Designing a minibinder for TEM1

The target is the AP2/ERF and B3 domain-containing transcription repressor TEM1.

Target sequence: SSSVVLDSENGVETESRKLPSSKYKGVVPQPNGRWGAQIYEKHQRVWLGTFNEEEEAASSYDIAVRRFRGRDAVTNFKSQVDGNDAESAFLDAHSKAEIVDMLRKHTYADEFEQSRRKFVNG

Starting binder sequence: MRRKYTEQEIDELLDEGMTQYSPEFVRRLIALGLIDEGADLPPEDADDAEYEAFLKAILERALQ

All complexes here are computer models, and every binding outcome is a prediction drawn from them rather than a measurement.

Variant 1. Q8D leaves predicted binding about level with the starting design. Q8, in the binder's first helix, rests against target R69. The shorter aspartate hardly reaches that arginine, and binder E12 also loses contact with it. The added negative charge finds no salt bridge, and the starting design remains the running best.

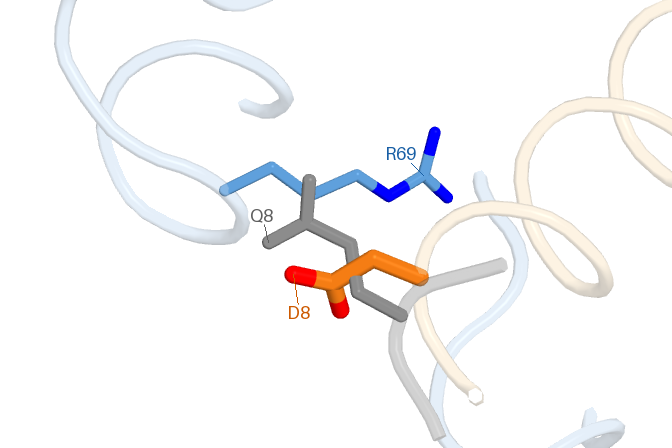
Q8D beside target R69, with the old side chain in gray, the new one in orange and target residues in blue. These views use one predicted model apiece and draw its polar contacts as dashes; a bond that most other predictions lack is treated as absent in the text.

Variant 2. T19I/L63I is predicted to weaken binding greatly. Binder T19, at the end of helix 1, hydrogen-bonds to the backbone of target S22 and G26. Isoleucine, which has no hydroxyl, makes neither bond and simply lies against target K25, G26 and V27. Binder position 63 only grazes target H43 with either side chain. The lost bonds are the likelier cause, though the replacements are not tested apart.

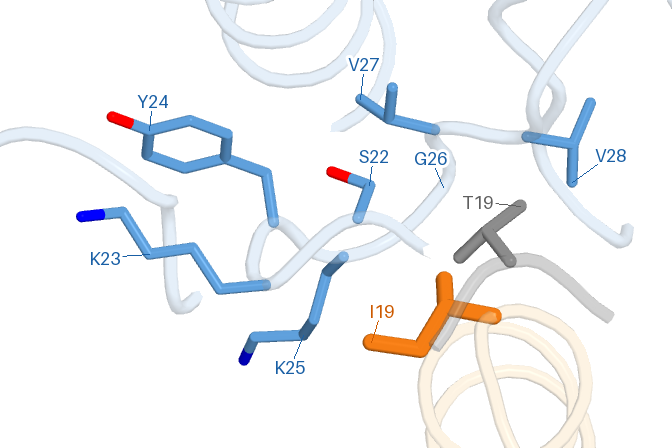
T19I beside the target segment from S22 to V28.

Variant 3. With L14M, predicted binding is essentially unchanged. Leucine in binder helix 1 touches target Y40 and H43, while methionine keeps only Y40. Binder E7 also loses its hydrogen bond to H43. These particular H43 contacts seem dispensable, but the replacement brings no advantage and is not kept.

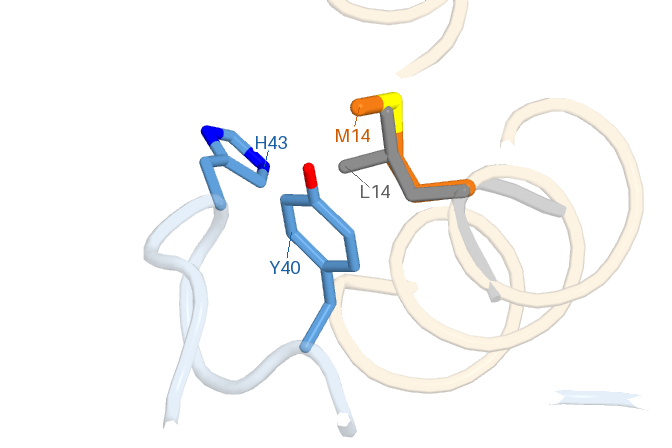
L14M with target Y40 and H43.

Variant 4. I10V/E12D/R28K/E60G gives a predicted gain and becomes the running best. In binder helix 1, V10 preserves the contact with target H43, and D12 adds a salt bridge to target R69, which glutamate only leaned on. Binder positions 28 and 60 have no steady target contact before or after, and E7 loses its bond to H43. The new charge pair is a plausible source of the gain, but all four replacements go forward together.

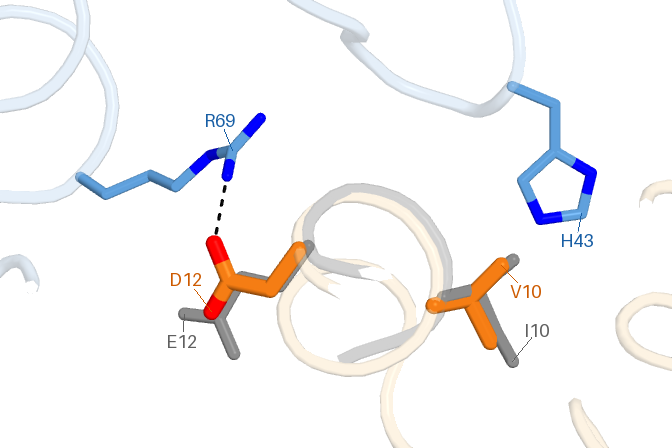
E12D and I10V with target R69 and H43.

Variant 5. D11K/D15N is far less likely to bind, by the model, which finds no reliable placement for it. In the running best, binder D11 hydrogen-bonds to the backbone of target K42 and H43. Binder D15 bonds to the backbone of target Y40 and to Y61, and forms a salt bridge with R69. Reversing one charge and removing the other probably undermines this network, although the damage cannot be divided between them.

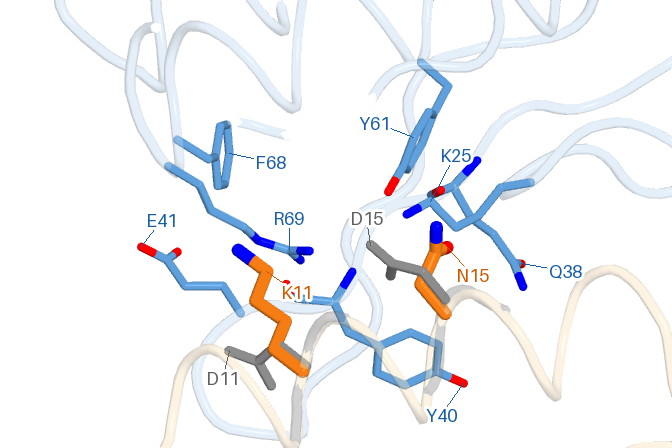
D11K/D15N overlaid on the earlier pose, near target K25, Y40, E41, Y61 and R69.

Variant 6. G17Q/M18W brings a large predicted loss. Binder M18 lies against target Y40, whereas tryptophan makes no steady contact, and position 17 makes none in either form. The binder shifts, and its T19 loses the hydrogen bond to target G26 while D15 picks one up. The bulky ring may not fit where flexible methionine does, but a contribution from G17Q cannot be excluded.

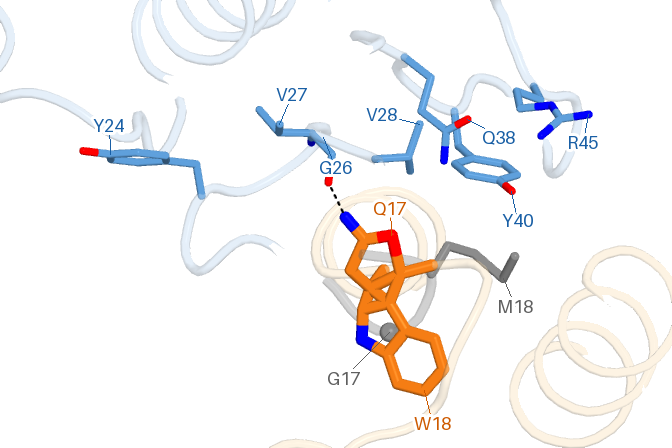
G17Q/M18W near target G26, V27, Q38 and Y40.

Variant 7. For L14V/L63A, predicted binding is weaker. Binder V14 still touches target Y40 but no longer reaches H43. A63, near the binder's C-terminus, gives up leucine's contact with the same histidine, and binder V10 loses it too. Since variant 3 tolerates losing the contact from position 14, the cost may come from uncovering H43 on several sides at once.

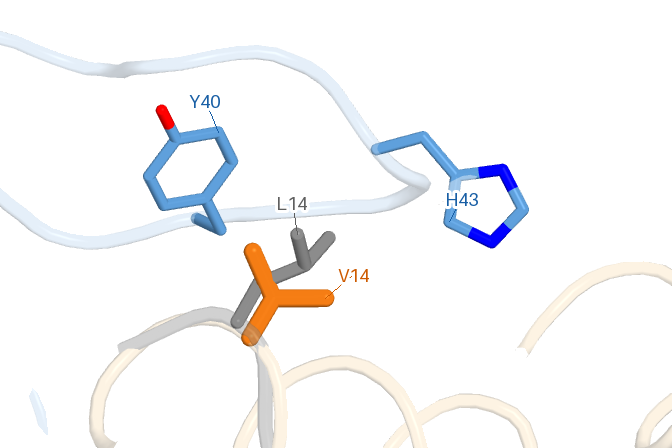
L14V with target Y40 and H43.

Variant 8. D15A/Q20N/E52Q/G60Q is far inferior by the score, and its docking is uncertain. Alanine cannot supply the side-chain hydrogen bonds or salt bridge of binder D15. The variant also alters binder Q20, which contacts the target's K23–K25 loop, and E52, which engages target Y40 and R45 from helix 3. Binder G60 has no steady contact to lose. D15A is the most drastic chemical change at the interface, so it is the leading suspect.

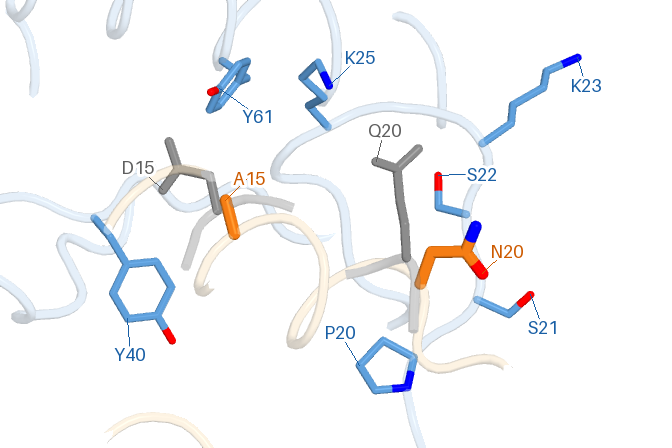
D15A and Q20N near target S22, K23, K25, Y40 and Y61.

Variant 9. Q8E/D15H/M18E/E52Q is predicted to weaken binding sharply, leaving no dependable model of the complex. Histidine replaces the binder carboxylate that pairs with target R69, and M18E puts a charge where a nonpolar side chain meets target Y40. Either could be costly. The replacements at binder positions 8 and 52 are milder, but their shares are unknown.

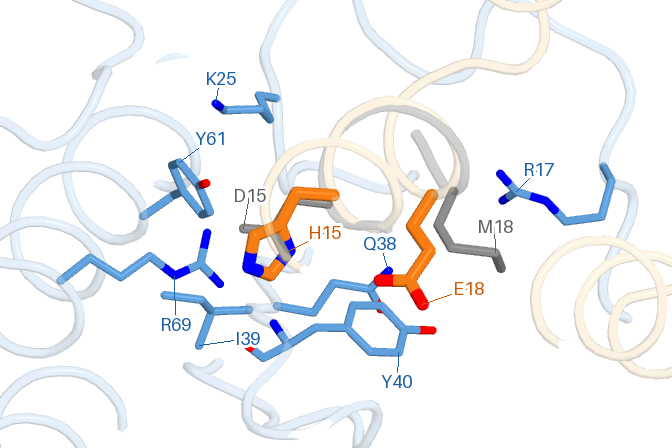
D15H and M18E overlaid on the earlier pose, near target K25, Y40, Y61 and R69.

Variant 10. E7R/Q8N/D11P/D48E produces a large predicted loss, with no trustworthy binding position. Proline removes the carboxylate that binder D11 offers to the backbone of target K42 and H43, and it tends to disrupt helices. That seems more serious than altering binder E7, which only brushes target K42, Q8 beside target R69, or D48, whose charge opposite target R45 is conserved. None of the four is isolated here.

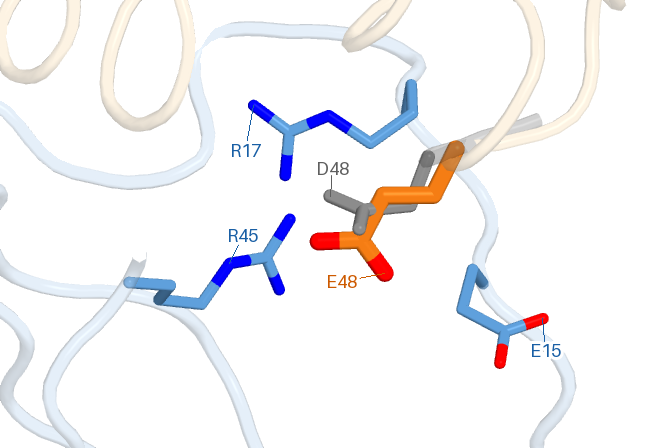
D48E overlaid on the earlier pose, with target E15, R17 and R45.

Variant 11. By the model, L14M/D15Y/K56E/L63K is much less likely to bind, and no convincing arrangement emerges. Tyrosine puts a large neutral ring into the polar site of binder D15. K56E removes the binder lysine that bonds to the backbone of target H43, and L63K adds charge beside that histidine. L14M alone is neutral in variant 3, which points toward the other replacements.

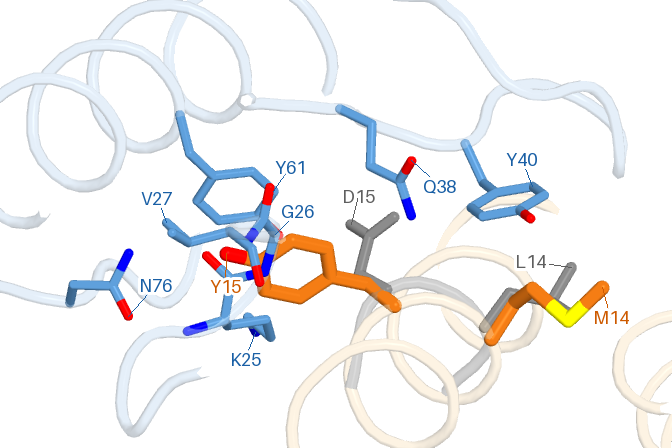
D15Y and L14M overlaid on the earlier pose, near target K25, G26, Q38, Y40 and Y61.

Variant 12. S22R/D40E is superior by the score and becomes the running best. Neither binder position, 22 in helix 2 or 40 in a loop, contacts the target steadily before or after. Binder Q20 even loses its contacts with target K23, Y24 and K25. The contacts do not explain this gain.

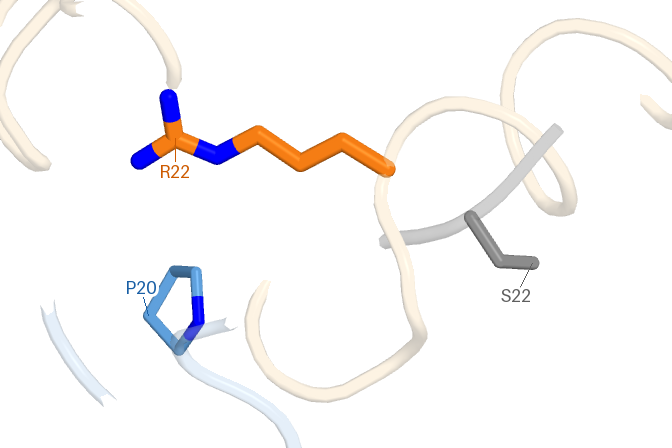
S22R with target P20.

Variant 13. T19S is predicted to strengthen binding and joins the running best. Binder S19 retains the backbone-to-backbone bond with target S22 and the contact with V27, while its other hydrogen bond moves from the backbone of target G26 to that of Y24. Binder D15 gains a backbone bond to G26. Dropping a methyl group while keeping the hydroxyl may let the helix end settle against this loop, consistent with the predicted loss when isoleucine sits here in variant 2.

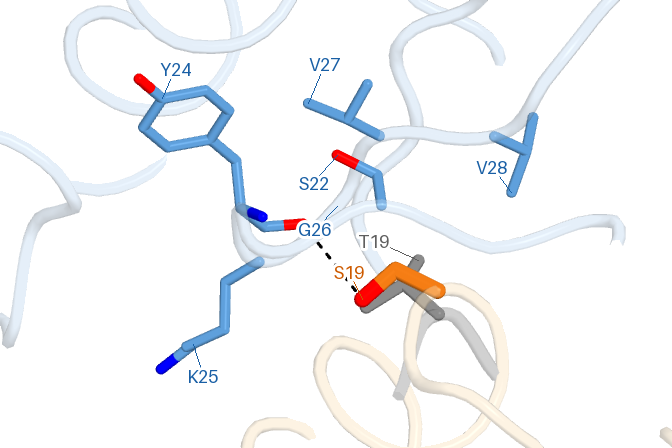
T19S with target S22, Y24, K25, G26, V27 and V28.

Variant 14. With D15Q, predicted binding is much weaker. Glutamine still touches target I39 and Y61 and bonds to the backbone of Y40, adding a bond to that of Q38. However, it loses the R69 salt bridge and the hydrogen bonds to Y61 and G26. Binder D12 also parts from target K25, and binder S19 from target Y24 and V27. This single replacement suggests that the site needs aspartate's charge, its short reach, or both.

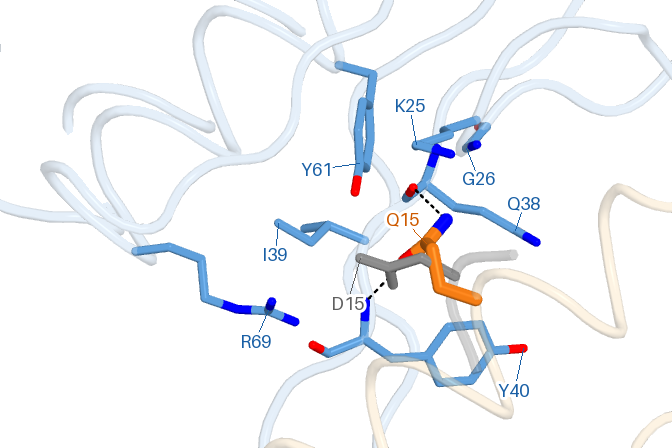
D15Q among target K25, G26, Q38, I39, Y40, Y61 and R69.

Variant 15. E52R causes a large predicted loss, and the model cannot place the binder with confidence. Binder E52 lies against target Y40 and hydrogen-bonds to it, with target R45 nearby. Arginine is a poor hydrogen-bond acceptor and would bring like charges together, either of which could explain the result.

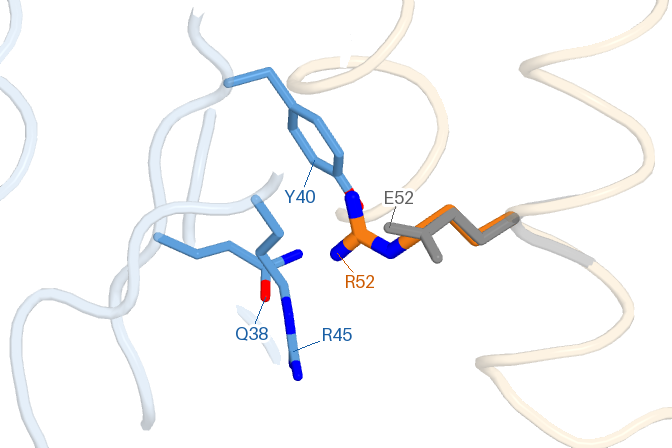
E52R overlaid on the earlier pose, with target Q38, Y40 and R45.

Variant 16. E52Q makes no appreciable difference to predicted binding. Glutamine keeps both the contact and the hydrogen bond with target Y40, and binder D48 gains a salt bridge to target R45. A negative charge at 52 therefore seems optional, and this replacement is unlikely to account for the losses in variants 8 and 9. The running best retains E52.

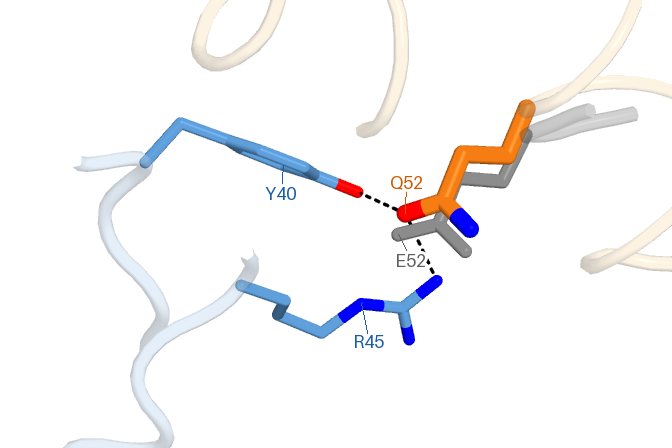
E52Q with target Y40 and R45.

Variant 17. L14R/E52F ranks as far inferior by the score. Binder R14 still touches target Y40 but brings its positive charge close to target R69. Binder F52 contacts target Y40 and H43 without the hydrogen bond. The binder shifts, and helix 1 trades several old contacts for new ones at target R69, D72 and V74. Repulsion and the missing bond may both contribute.

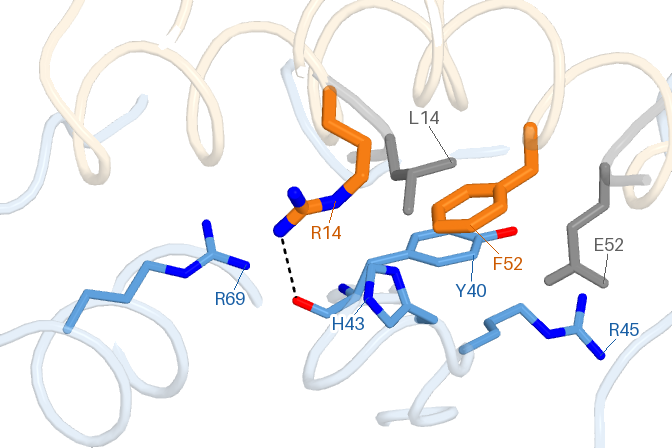
L14R/E52F with target Y40, H43, R45 and R69.

Variant 18. E52M is predicted to weaken binding. Methionine stays against target Y40 but forms no hydrogen bond, and a new bond from binder S19 to the target G26 backbone does not compensate. Because similarly sized glutamine is tolerated, the polar link to Y40 appears to be what counts.

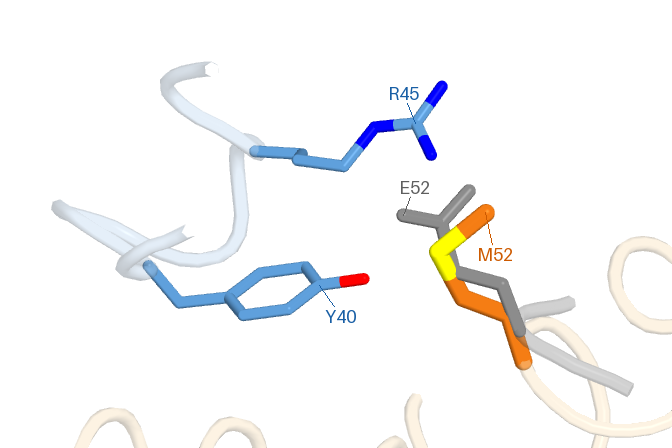
E52M with target Y40 and R45.

Variant 19. D11W is less likely to bind, by the model. Tryptophan lies across target Y40, E41 and K42 but loses aspartate's hydrogen bonds to the K42 and H43 backbone. Binder V10 and L14 also lose touch with H43. A broad aromatic surface seems a poor substitute for a small acceptor at this target loop, and the replacement is not kept.

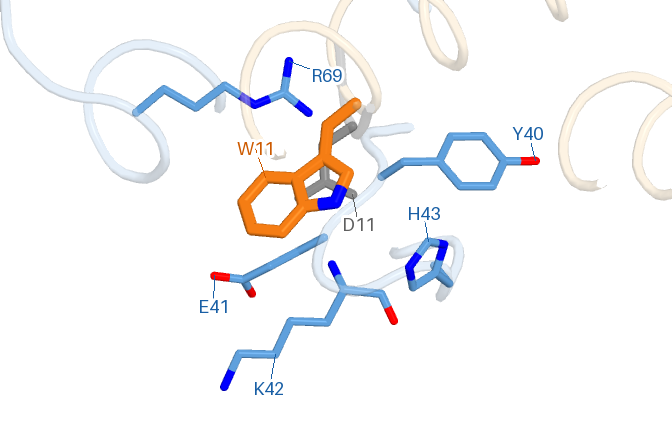
D11W with target Y40, E41, K42, H43 and R69.

The overall best is variant 13, carrying I10V/E12D/T19S/S22R/R28K/D40E/E60G. Its predicted binding is far stronger than that of the starting design, and its interface is modeled with confidence.

Final binder sequence: MRRKYTEQEVDDLLDEGMSQYRPEFVRKLIALGLIDEGAELPPEDADDAEYEAFLKAILGRALQ

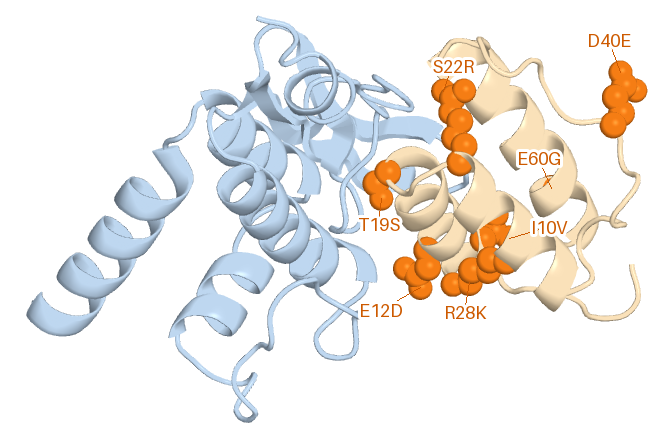
The final complex, with the target in pale blue, the binder in pale orange and side chains that differ from the start as orange spheres.

For this target, the predictions favor a binder whose first helix presents short acidic side chains. Binder D15 is central, linking target Y61, R69 and the backbone of G26 and Y40, and every variant replacing it suffers a large predicted loss. Binder D11 holds the backbone of target K42 and H43, while D12 pairs with target K25 and R69, though its benefit is never isolated. At binder position 19, small, hydroxyl-bearing serine best suits the target's S22–G26 loop.

Around target Y40 and H43, the models favor moderately sized nonpolar side chains: binder V10, leucine or methionine at 14, and M18. Binder position 52 does best with glutamate or glutamine to hydrogen-bond with Y40, supported by binder K56 at the H43 backbone. The predictions argue against losing these polar links and against positive charge facing target R45 or R69. They also disfavor tryptophan at binder position 11 and, less certainly, at 18.